# Mutations in a minibinder against the abasic site processing protein

The target is the abasic site processing protein from Gammaproteobacteria.

Target sequence: MCGRFNNHLPRMHGWSEMLGSWPAVPLSYNVAPSSKIAAFFASDDRQLLGAAMRWGMVPSWAREFTSKYATFNARLESLAEKPTFADAWKMRRRCVIPMAGYYEWRQNEHGEKQPVYISDQETGLLVAAGLYEPWADQLSCTMITKAAITPLKDIHHRMPILLTQQAGQDWLHGDSLKLDATKQQLMAAKSPNVVYWPVSRAVGNPRNDNAKLIDAVDTD

Starting binder sequence: MKLLTVPELHARIARLQRQRRAKLARGGLSKRQKKRIIYRYARLINRTEEQLDAAVEREARAARQ

In silico complex, binder last:
Amino acid sequence: MCGRFNNHLPRMHGWSEMLGSWPAVPLSYNVAPSSKIAAFFASDDRQLLGAAMRWGMVPSWAREFTSKYATFNARLESLAEKPTFADAWKMRRRCVIPMAGYYEWRQNEHGEKQPVYISDQETGLLVAAGLYEPWADQLSCTMITKAAITPLKDIHHRMPILLTQQAGQDWLHGDSLKLDATKQQLMAAKSPNVVYWPVSRAVGNPRNDNAKLIDAVDTD
Amino acid sequence: MKLLTVPELHARIARLQRQRRAKLARGGLSKRQKKRIIYRYARLINRTEEQLDAAVEREARAARQ
């Protein structure tokens, strides 16, 4: 599951220029669940709006703005039937979550878990599909995942739904497609061209936050 | 050695990304050869991104004065 990412984006001029302003969120090489993260959604006039959202969905009917469960990921295969995510899916409360890259833990031949950093080969920018939910005056979000496809399947059995800029626009603006058709499109989406490398186990501690966390390490 | 501007650092990162893509697209690369390319460009790009973060901060600071 995708539960850690780097939001030290090297100035995403395309997304930043389209949005006009970036929400005030902390920058970290090691963003963890329950943190405030930048997520972007479409206004009625098709403008992209950024907001600081809690990473870990809190449904509007919850008594408090927190969750006992790991709601920072939603499985595309089942999210429509999960009470936590069903309303956001049905009401098309869609967002995108930009990342410089994200971390996954790959089990090695000795049963040890090795963190791996994954980023876009062409641009160094990944954009994940998400859902969001209001709770009083606050917002929370989840990252949509699916069964991993090659090459990400070699790292972990799950992957975020990663979108091209055009697919991200199509996702956010909520065309007339039925929800089942949207689900099938997201399920069939190809992985972007990614590059990945092993990184220090220091990333496992969420208090570590420095540029060396994305440096390649020699595991052999 | 002079400090690079934000546009110059973006251009350098884009160039490094294109070089990595071109090298990885070559036929006949072993897994070890691909690993060496990926690790080298990861380091080069990461160091350049650190310079970019500093340049962005410098320009933001100057704009507030």

Every structure and outcome described here is a computed prediction, and none rests on a measurement.

## I13E/A42M/E50Y

The starting design is the first reference. On its helix 1, I13 grazes target P10, while on helix 2, A42 rests against target W197 and E50 against target A211.

Predicted affinity falls steeply, and the mutant is dropped. It has no reliable placement on the target, so its contacts cannot be read. Methionine or tyrosine may crowd a close fit, but with three simultaneous mutations the blame cannot be assigned.

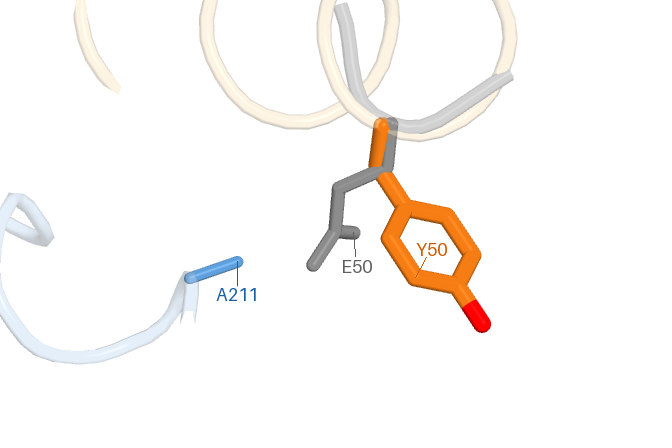
E50Y beside target A211, overlaid on the reference pose, with the old side chain gray, the new one orange and the target blue. Each close-up shows one of several predicted models, with close polar atoms joined by dashes; some don't hold up in repeat predictions, and the text doesn't count them.

## H10I/R20M/N46D

All three original binder residues make hydrogen bonds. H10 bonds to target H13 and the P10 backbone, and R20 to the backbone of target Q121. On helix 2, N46 bonds to target D215 and the A211 backbone while touching I214.

The modelled interface deteriorates badly, and the reference stands. No dependable bound arrangement emerges. Isoleucine and methionine cannot reproduce the polar bonds, and aspartate would bring a negative charge near target D215, so any of the three could contribute.

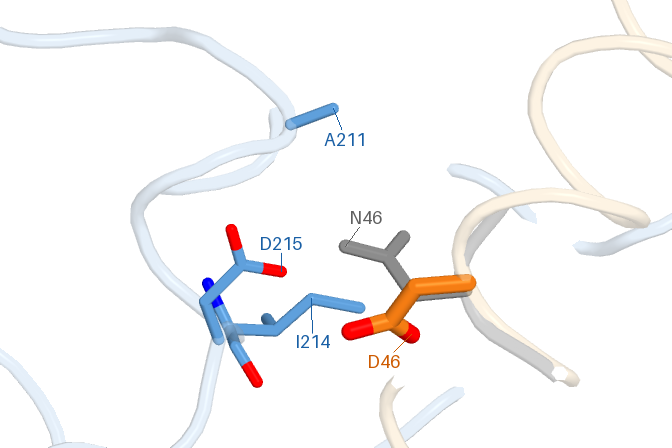
N46D overlaid on the reference pose, with target A211, I214 and D215.

## V6S

Binder V6, early in helix 1, has no lasting contact with the target. Serine makes the position smaller and more polar.

Predicted affinity is essentially unchanged, so valine stays. S6 finds no steady partner either, which suggests that this position contributes little to the interface.

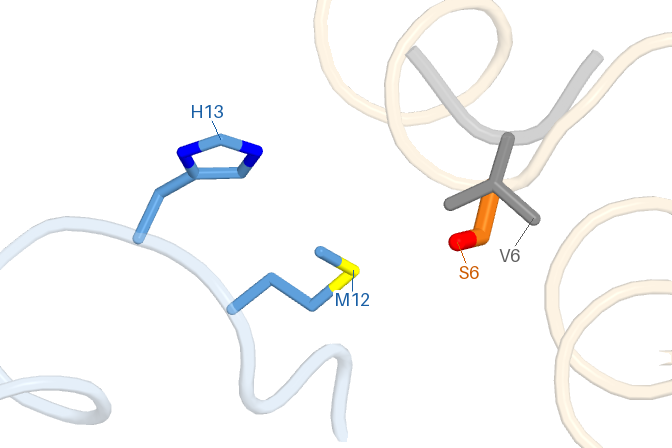
V6S, shown with target M12 and H13.

## L9Y/Q17F/V56Y

This mutant introduces three aromatic rings. Binder Q17, on helix 1, lies against target E122 and T123 and hydrogen-bonds to the T123 backbone. Neither L9 on helix 1 nor V56 on helix 2 steadily touches the target.

Predicted affinity rises sharply, and the mutant becomes the reference. F17 gives up the hydrogen bond but covers target E122, T123 and G124, and binder R20 gains a bond to the backbone of target D120. Y56 just brushes target P10 and R11, while Y9 remains without a partner. A flat ring lying along a loop is a plausible source of the gain, although F17 is never tested alone.

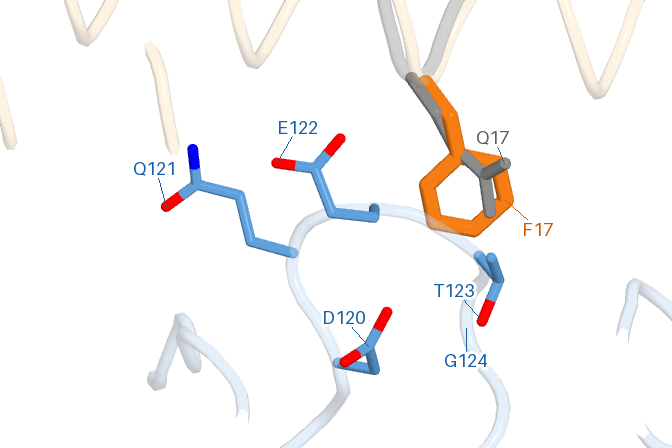
Q17F beside the target stretch from D120 to G124.

## L24M

Binder L24, on helix 1, makes only glancing contact with target Q121 and V195. Methionine is also hydrophobic, but unbranched and more flexible.

The modelled interface deteriorates markedly, and leucine is retained. M24 holds no steady contact, and binder R20 loses its bond to the target D120 backbone. These small differences do not readily explain so large an effect.

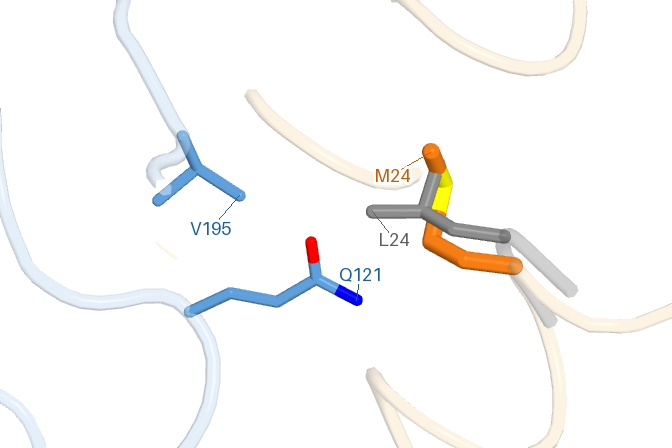
L24M with target Q121 and V195.

## R47H

On helix 2, binder R47 forms a salt bridge with target D215.

With histidine here, predicted affinity falls a long way, so arginine stays. H47 has no lasting target contact. Being shorter and mostly uncharged at neutral pH, it probably lacks both the reach and the charge to pair with the aspartate.

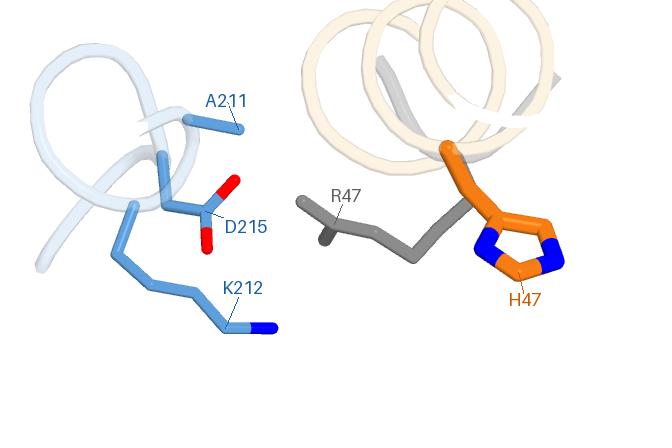
R47H with target A211, K212 and D215.

## I38A

Binder I38, on helix 2, presses against W197 in a target strand. Alanine trims its side chain to a methyl group.

The modelled interface deteriorates severely, and the mutation is discarded. The binder no longer settles into a reliable pose. This single change suggests that hydrophobic bulk against the tryptophan ring helps anchor the whole binder.

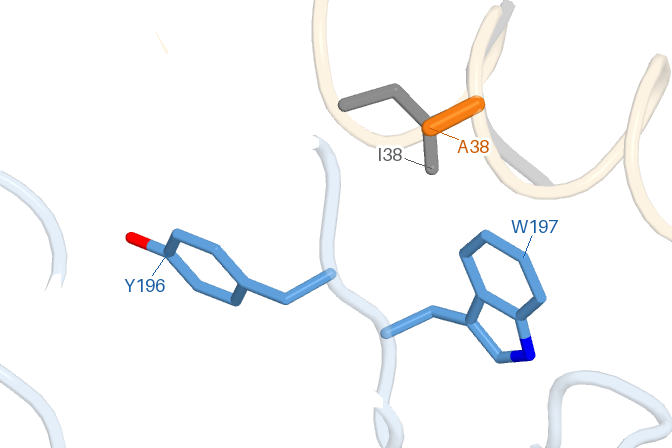
I38A overlaid on the reference pose, beside target Y196 and W197.

## I13T/L24M/A42V

In the reference, binder I13 has no steady partner, L24 skims target Q121 and V195, and A42 sits against target W197.

Predicted affinity holds about level, and the reference is kept. V42 still meets target W197, while T13 grazes target R11 and M24 grazes target Q121. Binder Y39 trades its contact with target W197 for packing and a backbone hydrogen bond at V217, and N46 gains a bond to the target I214 backbone. Binder R20 loses target D120 and V195.

Notice that L24M, costly alone, is tolerated in this company. The new helix 2 contacts may compensate, although the roles of I13T and A42V cannot be separated.

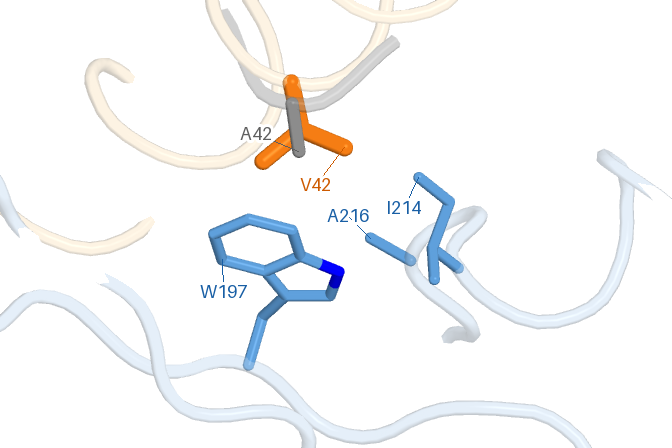
A42V with target W197, I214 and A216.

## E49Y

Binder E49, on helix 2, lies against target R11 and forms a salt bridge with it. Tyrosine replaces the charge with an aromatic ring.

The modelled interface improves, and Y49 joins the reference. The ring packs against target M12. An exposed salt bridge often earns little because water competes for both charges, so covering nonpolar surface may be the better bargain at this position.

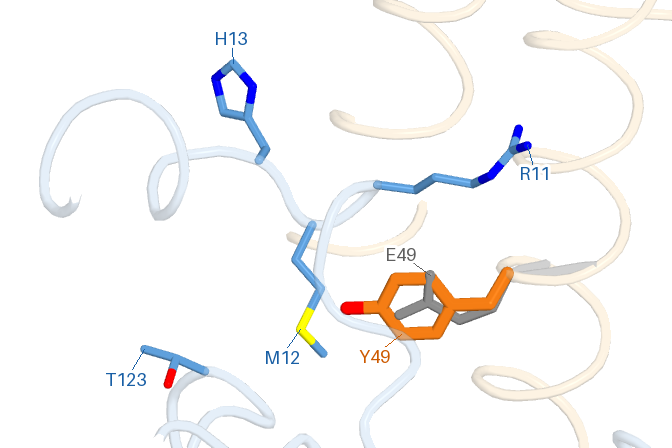
E49Y with target R11, M12, H13 and T123.

## D53N

One turn further along helix 2, binder D53 holds target R11 through a salt bridge and a backbone hydrogen bond. Asparagine has nearly the same shape but no charge.

Predicted affinity falls heavily, and aspartate is kept. N53 only brushes target H8 and Y29. Binder H10 and Y49 also shift their packing to target P10, leaving H13 and M12 respectively. The charge seems to help organize this patch, perhaps especially now that binder position 49 no longer offers an acid to target R11.

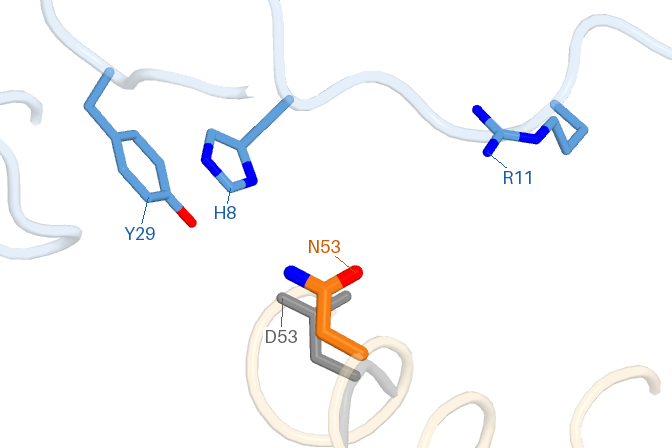
D53N with target H8, R11 and Y29.

## H10V/R20M/Y39R

Binder H10 touches target H13, and R20 bonds to the backbone of target D120 and Q121 while leaning on V195. On helix 2, Y39 spreads over target W197, P198 and A216.

A large fall in predicted affinity follows, leaving the reference in place. V10 meets target P10, and M20 keeps target V195 without the hydrogen bonds. R39 retains target A216 and forms a salt bridge with D218, but leaves W197 and P198.

The whole binder shifts: its F17 moves off target E122 toward S119, V195 and W197, its R47 loses target D215, and its Y49 loses target M12. The new salt bridge apparently cannot repay these losses, whichever mutation causes them.

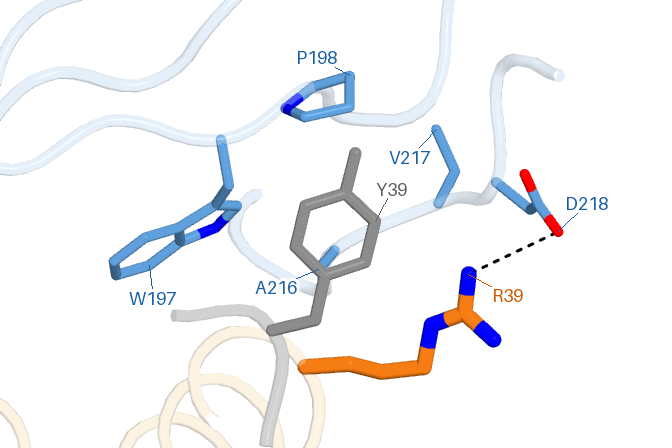
Y39R with target W197, P198, A216, V217 and D218.

## I38Q/Y39M/Y49W

Binder I38 and Y39 both contact target W197, with Y39 also reaching P198 and A216 on the target. Binder Y49 rests on target M12.

The modelled interface deteriorates drastically, and none of these mutations is carried forward. Without a trustworthy pose, the reason is uncertain. Weakened packing around target W197 would agree with the I38A result, but the larger ring at binder position 49 could also contribute.

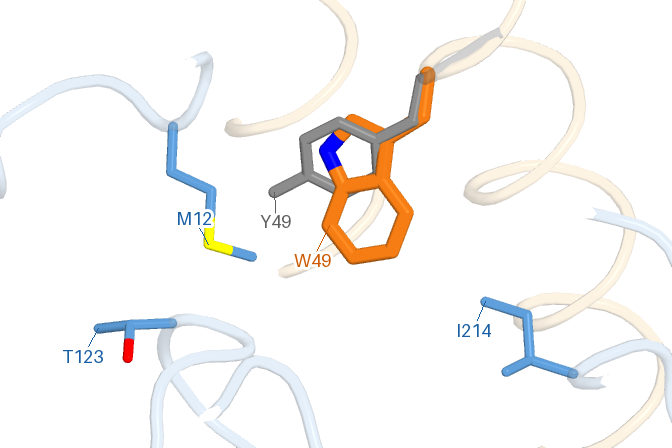
Y49W overlaid on the reference pose, with target M12, T123 and I214.

## H10V/K35E/Y56V

Binder H10 lies against target H13. On helix 2, K35 forms a salt bridge with target D220, and Y56 now leans on target R11.

Predicted affinity hardly moves, and the reference is unchanged. V10 keeps a faint touch on target H13, while E35 and V56 have no steady partners. Even a charge reversal is tolerated, which suggests that these contacts are dispensable, unless opposing effects cancel.

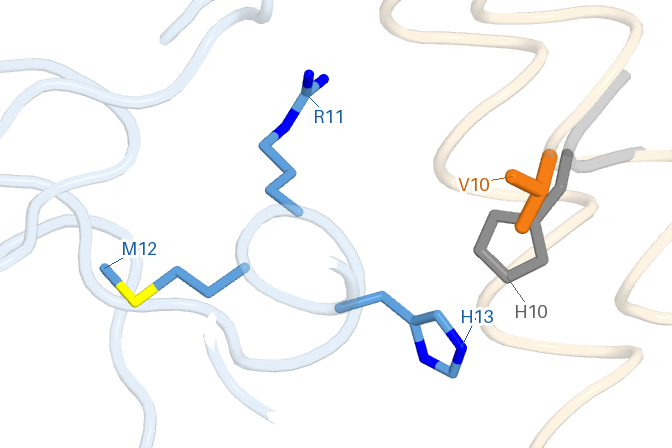
H10V with target R11, M12 and H13.

## K35R/A42I/N46L

All three positions lie on binder helix 2. K35 pairs with target D220, and A42 touches target W197. N46 bonds to target D215 and the A211 backbone and rests against I214.

Predicted affinity falls far below that of the reference, and the mutant is set aside. It has no well-defined placement. Leucine cannot make asparagine's side-chain hydrogen bonds, and isoleucine may be too bulky where alanine and valine fit. K35R preserves the charge and seems the least likely cause, though none is isolated.

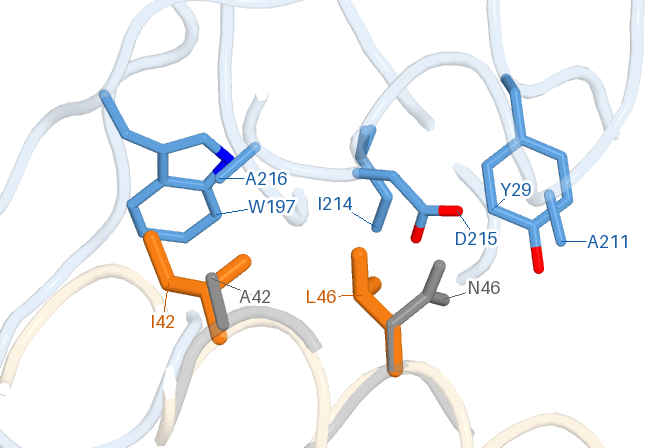
N46L and A42I overlaid on the reference pose, with target Y29, W197, A211, I214, D215 and A216.

## R21N

Binder R21, on helix 1, lies along target E122 and forms a salt bridge with it. Asparagine is shorter and neutral.

Predicted affinity rises, making this mutant the reference. N21 nestles against target Q121 and hydrogen-bonds to both its backbone and its side chain. Farther away, binder D53 and Y56 gain contact with target P10, and Y49 leaves target M12. A short amide may suit this loop because it bonds at close range and gives up less freedom of motion than arginine.

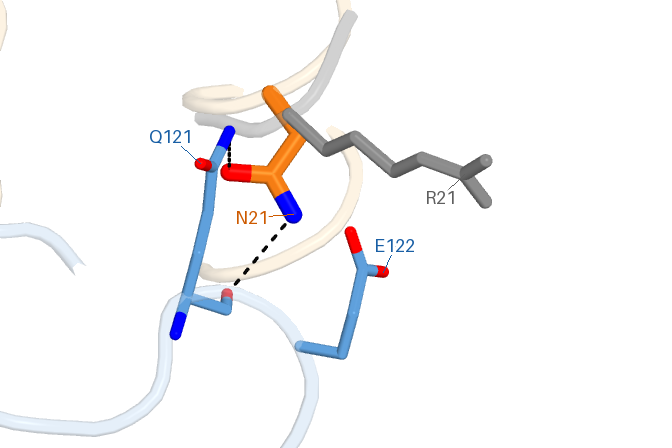
R21N with target Q121 and E122.

## Y49S

In the current reference, binder Y49 lies against target R11. Serine keeps a hydroxyl group but removes the ring.

The modelled interface deteriorates greatly, so tyrosine remains. S49 makes no lasting contact. Glutamate and tyrosine both reach the target from here, and serine is probably too short to span the gap.

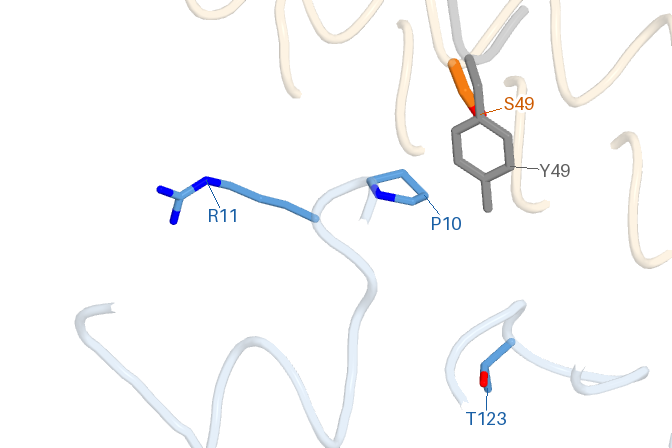
Y49S with target P10, R11 and T123.

## The final design: L9Y/Q17F/R21N/E49Y/V56Y

The best design overall is the reference established by R21N. Its predicted affinity is far above that of the start, and its interface is modelled with confidence.

Final binder sequence: MKLLTVPEYHARIARLFRQRNAKLARGGLSKRQKKRIIYRYARLINRTYEQLDAAYEREARAARQ

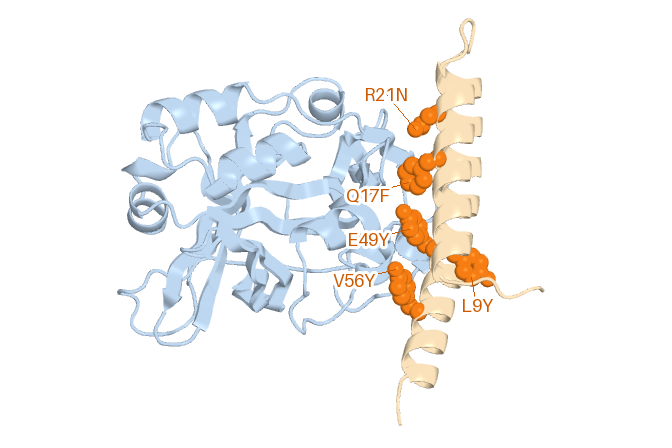
The whole final complex, with the target pale blue, the binder pale orange and the side chains that differ from the start as orange spheres.

## What this target wants from a binder

The predictions favor hydrophobic cover for target W197, supplied by binder I38, Y39 and a small residue at 42, either alanine or valine. The clearest evidence is for I38. Nearby, they favor the long, positive R47 opposite target D215, probably supported by the amide of binder N46.

Toward target P10 and R11, the preferred binder residues are tyrosine at 49 and aspartate at 53. Along the target loop from Q121 to G124, the models favor a short amide at binder position 21. They also appear to favor a ring at 17 and a backbone-bonding arginine at 20, although those two change only in combinations.

The predictions argue against shrinking binder positions 38 or 49, removing the charge at 47 or 53, and introducing M24 alone. Positions 6, 10, 35 and 56 look more forgiving. Salt bridges are best judged individually: predicted affinity falls when those at binder 47 and 53 are removed, but rises when those at 21 and 49 give way to close hydrogen bonds and aromatic packing.